Antibody Fv designs against a transmembrane efflux protein

The target is a transmembrane efflux protein from Actinomycetes, possibly one domain of it: MLRGTVRARGGRPVEDARVTLLDAAGNVVDSLTTEADGSFRFVDLSSGEYTVIAAGYPPVATVLQVAGGGRTERDLLLGHED
The starting design, an antibody Fv with each chain numbered sequentially: VH: QVQLVQSGAEVKKPGSSVKVSCKASGGSISDFSISWVRQAPGQGLEWMGWILPFAEYTNYAQKFQGRVIITADESSNTAYMELNSLKSEDTAVYYCAKGFEEYDSRGRRWVYRDMDIWGQGTMVTVSS VL: DIVLTQTPLSLPVSLGDQASISCRSSQSLLNSNGDNSLHWYLQKPGQSPKLLIYKASNRYSGVPDRFSGSGSGTDFTLKISRVEAEDLGVYFCSQSLLFSDQTFGAGTKLELK

Co-folded model of the target and the binder:
Amino acid sequence: MLRGTVRARGGRPVEDARVTLLDAAGNVVDSLTTEADGSFRFVDLSSGEYTVIAAGYPPVATVLQVAGGGRTERDLLLGHED
Amino acid sequence: QVQLVQSGAEVKKPGSSVKVSCKASGGSISDFSISWVRQAPGQGLEWMGWILPFAEYTNYAQKFQGRVIITADESSNTAYMELNSLKSEDTAVYYCAKGFEEYDSRGRRWVYRDMDIWGQGTMVTVSS
Amino acid sequence: DIVLTQTPLSLPVSLGDQASISCRSSQSLLNSNGDNSLHWYLQKPGQSPKLLIYKASNRYSGVPDRFSGSGSGTDFTLKISRVEAEDLGVYFCSQSLLFSDQTFGAGTKLELK
Repeated sequence: MLRGTVRARGGRPVEDARVTLLDAAGNVVDSLTTEADGSFRFVDLSSGEYTVIAAGYPPVATVLQVAGGGRTERDLLLGHED
Repeated sequence: QVQLVQSGAEVKKPGSSVKVSCKASGGSISDFSISWVRQAPGQGLEWMGWILPFAEYTNYAQKFQGRVIITADESSNTAYMELNSLKSEDTAVYYCAKGFEEYDSRGRRWVYRDMDIWGQGTMVTVSS
Repeated sequence: DIVLTQTPLSLPVSLGDQASISCRSSQSLLNSNGDNSLHWYLQKPGQSPKLLIYKASNRYSGVPDRFSGSGSGTDFTLKISRVEAEDLGVYFCSQSLLFSDQTFGAGTKLELK
């Protein structure tokens, strides 16, 4: 499982932010929008390298490793005011 | 079925810029990736970069970094590739191509980088 | 940069022949998710390229089963079991291992003897 929160520069959570999950080859595996508290969650992931992208201007992307059966948590900070 | 229709051929002078359009029909560009690939006369294929419009995410080949701008306009369902500081060696046919979609056994929608539908190509000639 | 070397560059055939095209990569195309990021395209004369095989061995929808892809890591093969006239053209292998480093082989021209 990979989960986290999308936040603006001021630390406020961002609702309805698009979060896109890419595999190691850059294929889109899943995409969703954040909850009211800015949270996102991707389940049933194979182990490997992933890239998580929060849409914005500019978008924020981070690379991370997902271990099989484990939890991976990552907060994403957008580079603009909400 | 998705179709990609590109803008017409262009003749440009060295040092100028070109912007090629790629209009989708039969589907939304916000549902797939768009890549740009060029082919110089009698030569092979050269990947320039790609965009995920719905993620607002773009990657460029290192060779074109700083000269190429790939964008998408969801309201017109059109992607664009702009190539700046043109040189004679930029004479080529420029293609746009979309990644294909597939659903996995859990019903999740995958969007591949593998390019299933290509535009017809746009010849750009750079000459003095 | 990842270099793809195709052999042969020209492959003259008679209709009905089996054809085999090799693509060798300068480094492994097996990614951390266990997939080979190697793909095959056909460009027929006067047309845009078309996808045939993705992830080394998966036929794209609508591609006839006379086309098959195989291989892993650095060595890959495309086979056509019985060449038809519509199969003539230039075959390209392509790799997409890294987001910003997609490359193509030089192409193999499949043509009549």
All structures and binding outcomes here are computed, resting on a model's own judgement of each interface and not on laboratory measurement.

Design 1. Problem: The first parent is the starting design. Two VH changes are made together: tyrosine in place of Phe54 in CDR-H2, and alanine in place of Tyr112 in CDR-H3. Does the pair help? Solution: It underperforms the parent in silico by a wide margin, so the parent stays. In the parent, VH Phe54 packs against target Arg18, Thr20 and Val28, and VH Tyr112 against target Asn27. The model finds no trustworthy placement for the new pair. One likely factor is that alanine has no ring to cover Asn27, but the two changes cannot be separated.

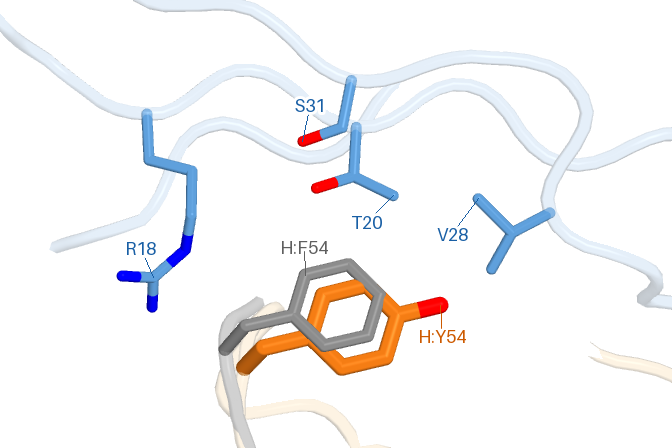
Close-up of tyrosine in place of VH Phe54, with target Arg18, Thr20, Val28 and Ser31; the old side chain is gray, the new one orange and the target's residues blue. Only one of the repeated predictions is pictured each time, with dashes for its possible hydrogen bonds; the discussion ignores those that don't recur across predictions.

Design 2. Problem: Glycine goes in place of VH Glu56 in CDR-H2, and alanine in place of VH Val111 in CDR-H3. What happens when both side chains shrink? Solution: The result is a poorer predicted binder, and the parent is kept. VH Glu56 had packed on target Ala55 and hydrogen-bonded to the backbone of target Gly56; glycine only grazes target Pro59. VH Ala111 keeps the backbone pairing with target Val28 and still packs there. A hydrogen bond from VL Asn33 to the backbone of target Ala24 also goes. Glycine's lack of a side chain probably contributes.

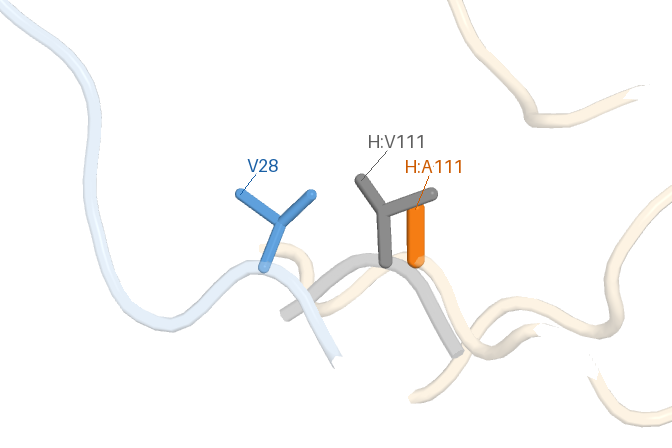
Close-up of alanine in place of VH Val111, with target Val28.

Design 3. Problem: Phenylalanine replaces VH Arg109 in CDR-H3, and threonine replaces VL Phe99 in CDR-L3. Is this exchange of an aromatic for a polar residue, and a charged for an aromatic one, a gain? Solution: No; it is computed to be strongly unfavorable, and the parent stands. VH Arg109 had only light contact with target Val28 and Val29, while VL Phe99 packed on target Leu22, Ala25, Gly26 and Thr51. The new complex is too uncertain to read contacts from. Threonine is much smaller than phenylalanine, which may leave that patch poorly filled.

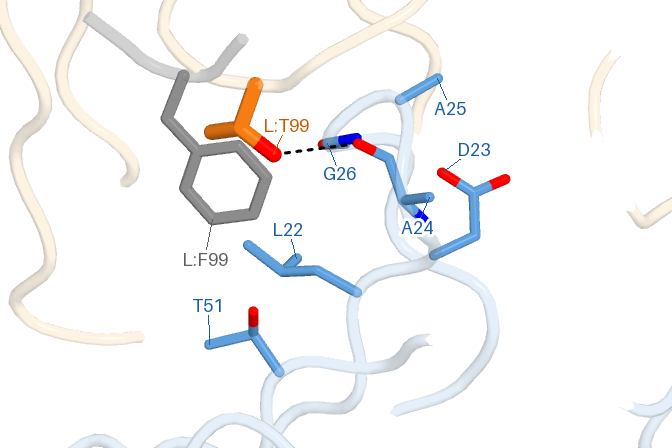
Close-up of threonine in place of VL Phe99, with target Leu22, Asp23, Ala24, Ala25, Gly26 and Thr51.

Design 4. Problem: Two arginines in VH CDR-H3 change: histidine in place of Arg106 and glycine in place of Arg109. Can the loop spare them? Solution: Apparently not, since this design falls far below the parent in silico and is dropped. VH Arg106 had packed on target Asp44, and VH Arg109 had touched target Val28 and Val29 lightly. No reliable pose emerges for the pair. The loss of positive charge near an acidic residue is a plausible cause, as histidine is mostly neutral at ordinary pH.

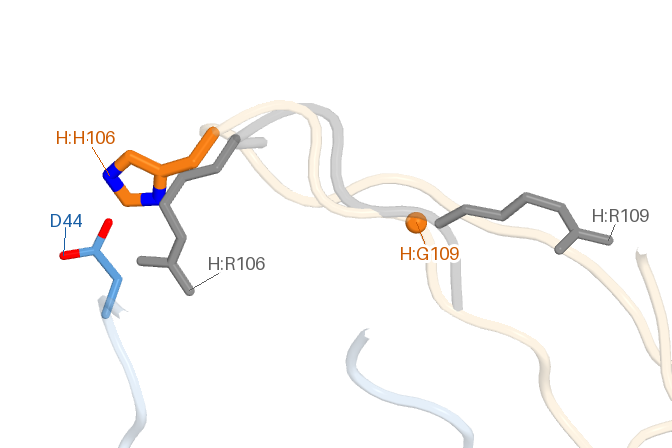
Close-up of histidine in place of VH Arg106 and glycine in place of VH Arg109, with target Asp44.

Design 5. Problem: Leucine replaces VH Phe54 in CDR-H2, while phenylalanine replaces VH Val111 in CDR-H3. Does it matter where the ring sits? Solution: The change is computed to be unfavorable, and the parent remains. VH Phe54 had covered target Arg18, Thr20 and Val28; VH Val111 had packed on target Val28 and paired with it backbone to backbone. The model cannot place the altered residues with confidence. Phenylalanine is much bulkier than valine and may crowd this spot, though the leucine could equally be at fault.

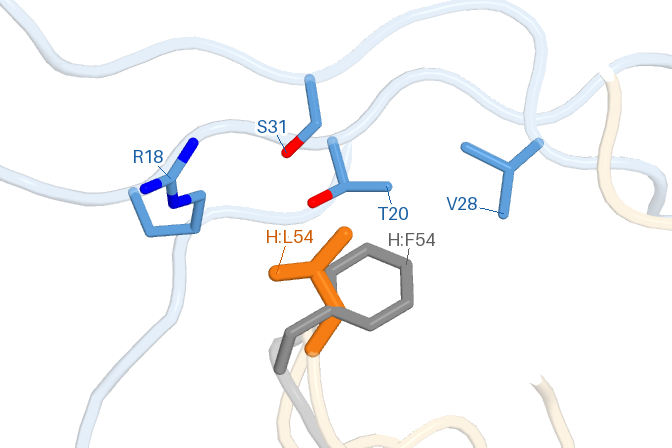
Close-up of leucine in place of VH Phe54, with target Arg18, Thr20, Val28 and Ser31.

Design 6. Problem: Isoleucine goes in place of VH Val111 in CDR-H3, and glutamine in place of VL Phe99 in CDR-L3. How does this pair compare? Solution: It outperforms the parent in silico and becomes the new parent. VH Ile111 keeps both the packing on target Val28 and the backbone pairing. VL Gln99 gives up the contacts with target Leu22 and Ala25, but hydrogen-bonds to the backbone of target Asp23 and to target Thr51, and still packs on Gly26. Glutamine's polar side chain probably suits these partners, although the credit belongs to the pair.

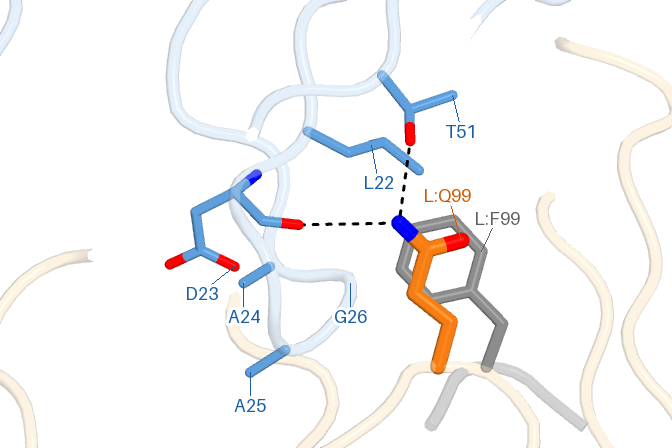
Close-up of glutamine in place of VL Phe99, with target Leu22, Asp23, Ala24, Ala25, Gly26 and Thr51.

Design 7. Problem: Two serines enter VH CDR-H3, one in place of Tyr112 and one in place of Asp114. Is the smaller, uncharged pair tolerated? Solution: This is a poorer predicted binder than the parent, which is retained. VH Tyr112 had packed on target Asn27, where Ser112 only brushes it; Asp114 had been a marginal contact, and Ser114 has no lasting one. VH Arg108 also loses its packing on target Val29, while a few contacts appear elsewhere. The missing tyrosine ring is the likelier loss.

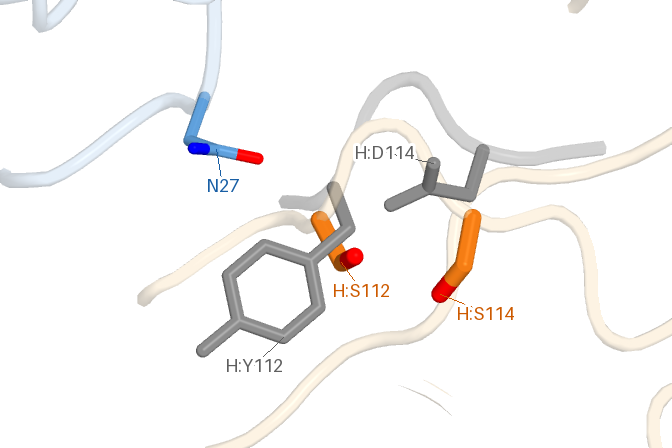
Close-up of serine in place of VH Tyr112 and of VH Asp114, with target Asn27.

Design 8. Problem: In VH CDR-H3, lysine takes the place of Arg106 and proline that of Tyr112. Is keeping the charge at 106 enough? Solution: The pair is computed to be highly unfavorable, so the parent is unchanged. VH Arg106 had packed on target Asp44 and formed a salt bridge with it, and VH Tyr112 had packed on target Asn27. Neither replacement is placed reliably. Since lysine keeps the positive charge, the loss of the tyrosine ring may matter more, but nothing here isolates it.

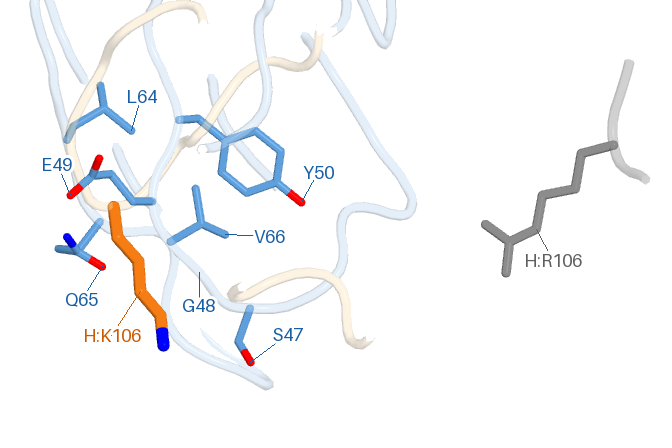
Close-up of lysine in place of VH Arg106, laid onto the parent's pose, with target Ser47, Gly48, Glu49, Tyr50, Leu64, Gln65 and Val66.

Design 9. Problem: Leucine replaces VH Ile111 in CDR-H3, and tyrosine replaces VL Ser32 in CDR-L1. Do these larger or reshaped side chains fit? Solution: The design underperforms badly in silico, and the parent carries on. VH Ile111 had packed on and paired with target Val28, and VL Ser32 had hydrogen-bonded to the backbone of target Glu49. The predicted pose is no longer dependable. Tyrosine is far bulkier than serine, which may be the greater problem.

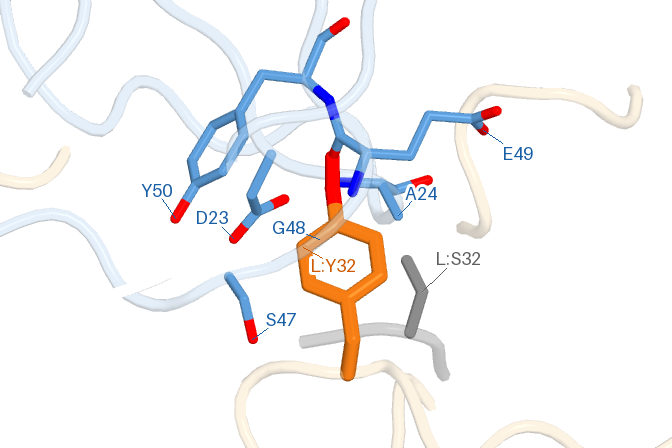
Close-up of tyrosine in place of VL Ser32, with target Asp23, Ala24, Ser47, Gly48, Glu49 and Tyr50.

Design 10. Problem: Serine stands in place of VH Tyr57 in CDR-H2, and proline in place of VL Ser37 in CDR-L1. What does the interface make of that? Solution: It becomes a much poorer predicted binder, and the parent holds. VH Tyr57 had packed on target Leu22, Thr51, Ile53 and Ala61, whereas VL Ser37 had merely skimmed target Ala25. With the changes, no placement can be trusted. Small, polar serine probably cannot replace tyrosine's broad ring.

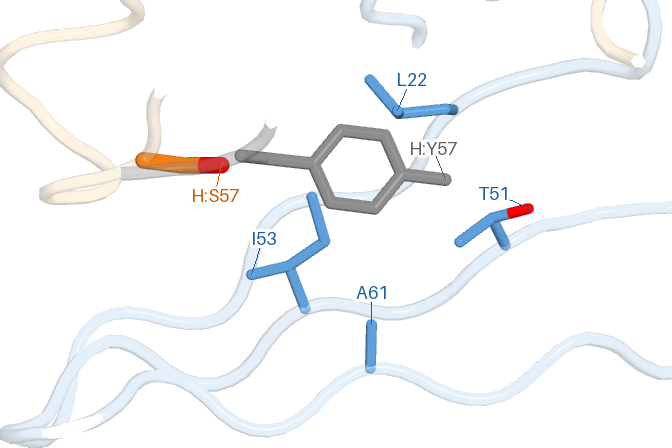
Close-up of serine in place of VH Tyr57, with target Leu22, Thr51, Ile53 and Ala61.

Design 11. Problem: Asparagine now replaces VH Tyr57 in CDR-H2, with arginine in place of VH Ile111 in CDR-H3. Can polar groups serve at both sites? Solution: The answer in silico is a heavy loss, and the parent is not replaced. VH Asn57 keeps only the packing on target Ile53, losing Leu22, Thr51 and Ala61. VH Arg111 retains both the packing and the backbone pairing with target Val28. The reduced contact at 57 is therefore the more visible damage, consistent with asparagine lacking a ring.

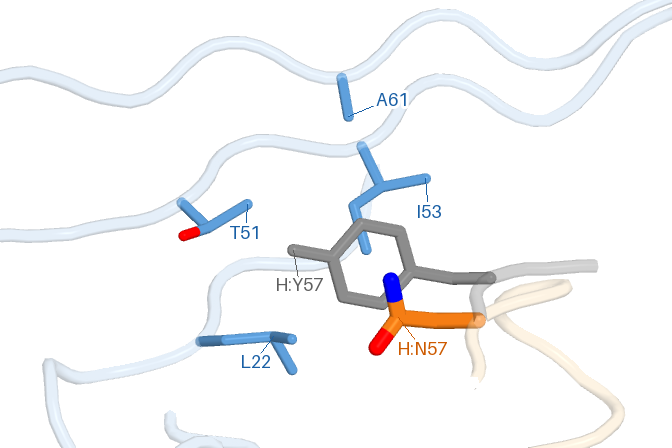
Close-up of asparagine in place of VH Tyr57, with target Leu22, Thr51, Ile53 and Ala61.

Design 12. Problem: Two VL CDR-L1 residues change: alanine in place of Asn31 and histidine in place of Asp35. Asp35 carries a negative charge; is removing it useful? Solution: Together the changes are computed to be very unfavorable, and the parent stays. VL Asn31 had lightly touched target Ala24 and Ala25, and Ala31 grazes only Ala24. VL Asp35 had sat near the like-charged target Asp23; His35 makes no steady contact. Contacts shift in VH too, some gained and some lost. These contacts do not explain so large a drop.

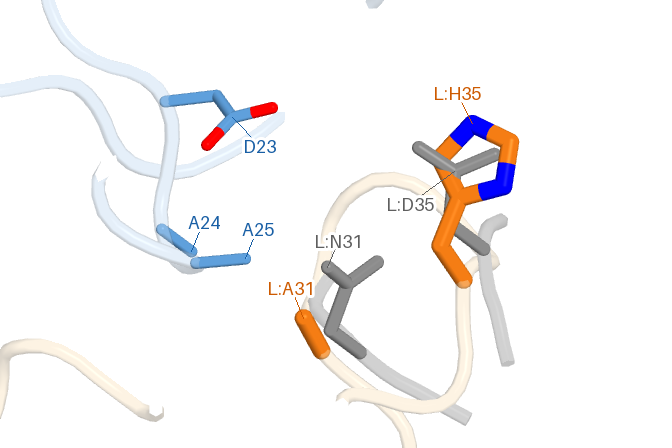
Close-up of alanine in place of VL Asn31 and histidine in place of VL Asp35, with target Asp23, Ala24 and Ala25.

Design 13. Problem: Proline replaces VH Glu56 in CDR-H2, and lysine replaces VH Arg113 in CDR-H3. Does either site insist on its original residue? Solution: The design is computed to be on a par with the parent, which is kept. VH Pro56 packs on target Ala55 as well as Pro59, where Glu56 had packed on Pro59 alone. VH Lys113 preserves the side-chain hydrogen bond to the backbone of target Ala25, and its own backbone still bonds to target Asn27. Lysine shares arginine's positive charge and length, which probably helps it stand in.

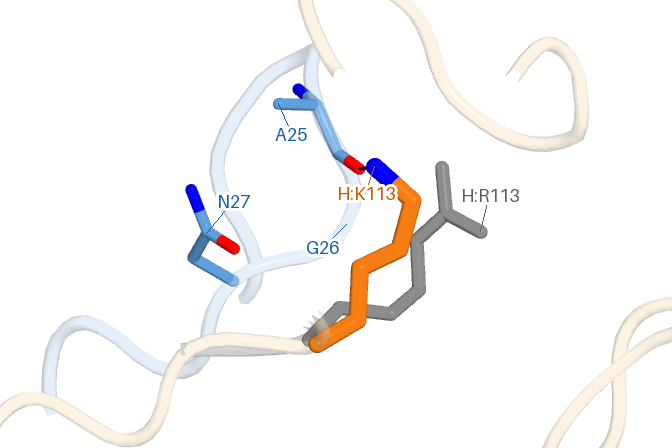
Close-up of lysine in place of VH Arg113, with target Ala25, Gly26 and Asn27.

Design 14. Problem: Glutamate goes in place of VH Arg108 in CDR-H3, and alanine in place of VL Leu98 in CDR-L3. What follows from reversing the charge at 108? Solution: A far poorer predicted binder follows, and the parent survives. VH Arg108 had packed on target Val29 and Asp30, formed a salt bridge with Asp30 and hydrogen-bonded to the backbone of Val43; Glu108 has no steady contact. VH Arg106 also loses target Asp44. VL position 98 remains a glancing contact. Repulsion between glutamate and the target's acidic residues is the likely reason.

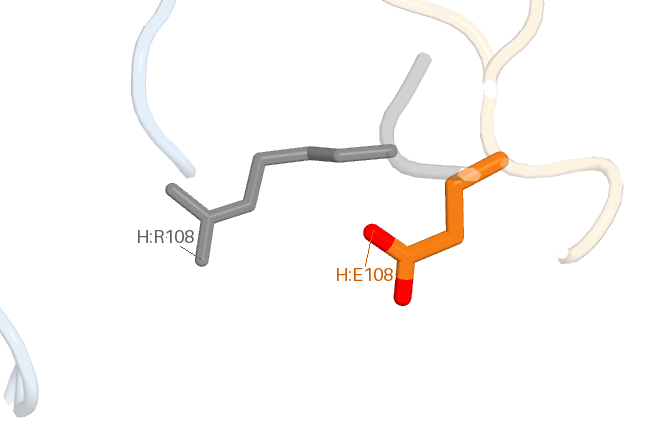
Close-up of glutamate in place of VH Arg108, with the parent binder laid onto the new pose; no target residue is close enough to be drawn.

Design 15. Problem: Two VL CDR-L3 residues change: serine in place of Leu98 and arginine in place of Gln102. Can changes this far from firm contact matter? Solution: They give a better predicted binder, and this design is the new parent. VL Ser98 only grazes target Ala24, as Leu98 did, and position 102 has no steady contact before or after. Elsewhere, the salt bridge from VH Arg106 to target Asp44 and the packing of VL Gln99 on target Gly26 are lost. The listed contacts leave the gain unexplained.

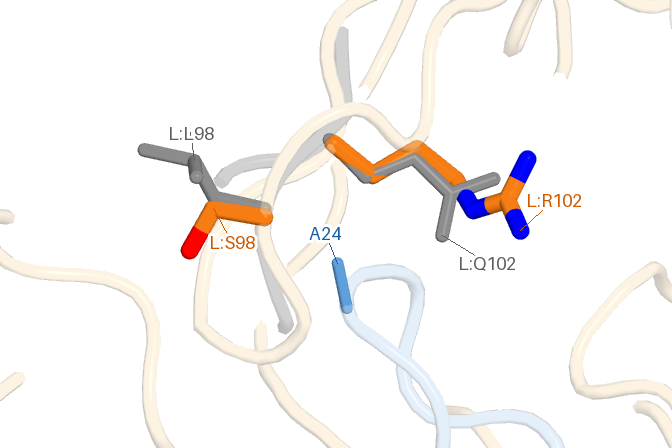
Close-up of serine in place of VL Leu98 and arginine in place of VL Gln102, with target Ala24.

Design 16. Problem: Lysine replaces VH Arg109 in CDR-H3, and asparagine replaces VL Ser32 in CDR-L1. Both look like mild swaps; are they? Solution: Not by computation: the design underperforms by a large margin, and the parent remains. VH Lys109 keeps the same light touches on target Val28, Val29 and Asp30. VL Ser32 had packed on target Gly48 and hydrogen-bonded to the backbone of Glu49, but Asn32 only brushes this area. VL Asn33 also loses its bonds to the backbones of target Ala24 and Glu49. Asparagine's larger size may disturb the loop.

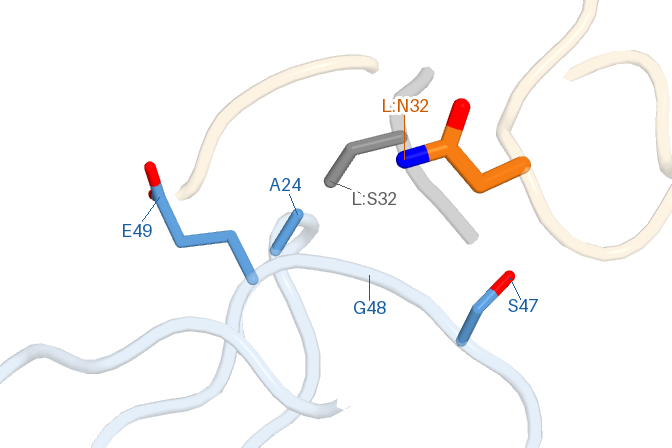
Close-up of asparagine in place of VL Ser32, with target Ala24, Ser47, Gly48 and Glu49.

Design 17. Problem: Serine takes the place of VH Arg113 in CDR-H3, and glycine that of VL Ser32 in CDR-L1. Is less side chain sufficient? Solution: The changes are computed to be unfavorable, and the parent is retained. VH Ser113 loses the bond to the backbone of target Ala25, gains a side-chain bond to target Asn27 and keeps its own backbone bond there. VL Gly32 loses the packing on target Gly48 and the bond to Glu49, leaving a faint touch on Ser47. Glycine has no side chain with which to restore that bond, a probable part of the cost despite new contacts from VL Gln99 and Arg102.

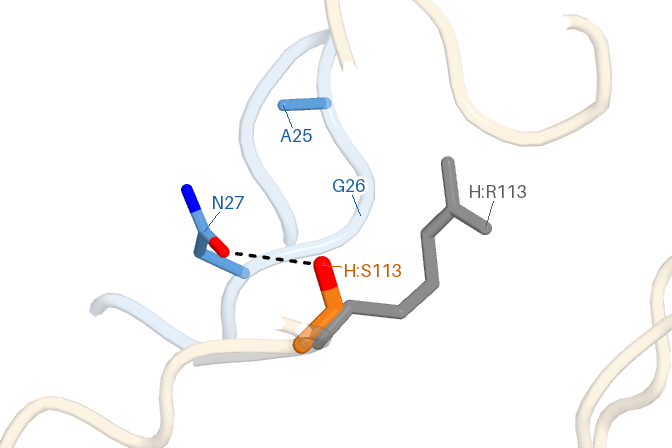
Close-up of serine in place of VH Arg113, with target Ala25, Gly26 and Asn27.

Design 18. Problem: In VH CDR-H3, asparagine goes in place of Arg108 and lysine in place of Arg109. Will a neutral polar residue do at 108? Solution: The pair fares far worse than the parent in silico, so the parent stays. VH Arg108 had packed on target Asp30 and hydrogen-bonded to the backbones of Val43 and Asp44; Asn108 only skims Asp30. VH Lys109 keeps its predecessor's light contacts. VL Asn31 and Ser32 lose contacts as well. Asparagine is shorter and uncharged, which probably costs it the arginine's role beside the acidic residues.

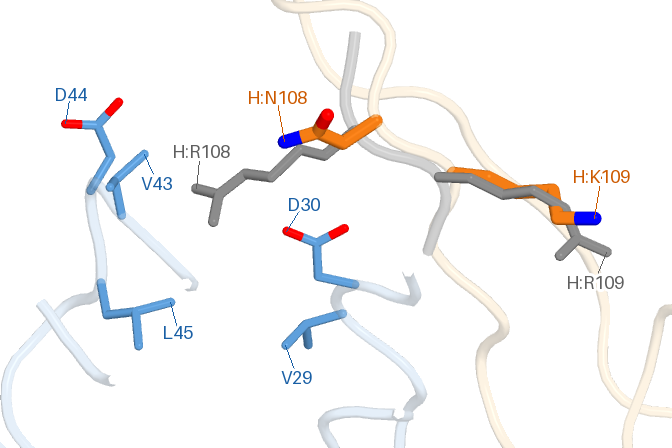
Close-up of asparagine in place of VH Arg108 and lysine in place of VH Arg109, with target Val29, Asp30, Val43, Asp44 and Leu45.

The best design overall is the parent that came out of design 15. It carries VH Ile111 and VL Ser98, Gln99 and Arg102, and is computed to be far better than the starting design, with moderate confidence in its interface: VH: QVQLVQSGAEVKKPGSSVKVSCKASGGSISDFSISWVRQAPGQGLEWMGWILPFAEYTNYAQKFQGRVIITADESSNTAYMELNSLKSEDTAVYYCAKGFEEYDSRGRRWIYRDMDIWGQGTMVTVSS VL: DIVLTQTPLSLPVSLGDQASISCRSSQSLLNSNGDNSLHWYLQKPGQSPKLLIYKASNRYSGVPDRFSGSGSGTDFTLKISRVEAEDLGVYFCSQSLSQSDRTFGAGTKLELK

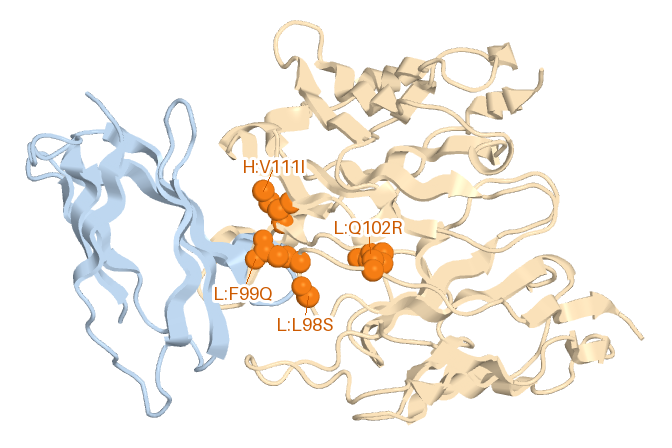
The whole final complex, with the target pale blue, the binder pale orange and the side chains that differ from the start shown as orange spheres.

What this target wants from a binder

The predictions favor a VH that combines aromatic packing, a compact nonpolar residue and well-placed positive charge. In CDR-H2, Tyr57 is best left as a broad aromatic over target Leu22, Ile53 and Ala61; serine and asparagine both came with large losses. Phe54 also looks worth keeping, as neither tyrosine nor leucine helped. Position 56 is more forgiving: proline was tolerated, while glycine appeared in a poorer design.

In CDR-H3, position 111 favors isoleucine against target Val28. Alanine, phenylalanine, leucine and arginine all appeared in losing pairs. Arg108 is best kept beside target Asp30, since both an acidic and a neutral replacement went with large losses. Arg106, near target Asp44, also seems best unchanged. Tyr112 should stay aromatic over target Asn27. At 113, lysine can apparently replace arginine, but serine looks riskier.

In VL, the predictions favor a small serine at 32, where tyrosine, asparagine and glycine all sat in poorer designs, and glutamine at 99, where it can hydrogen-bond to the target. Serine at 98 with arginine at 102 is favored as a pair, for reasons the contacts do not show.

What to avoid is acidic residues facing target Asp30 and Asp44, small or polar replacements for the packing tyrosines, and bulk at VL 32. Because every design changed two residues at once, each of these lessons about a single position remains an inference.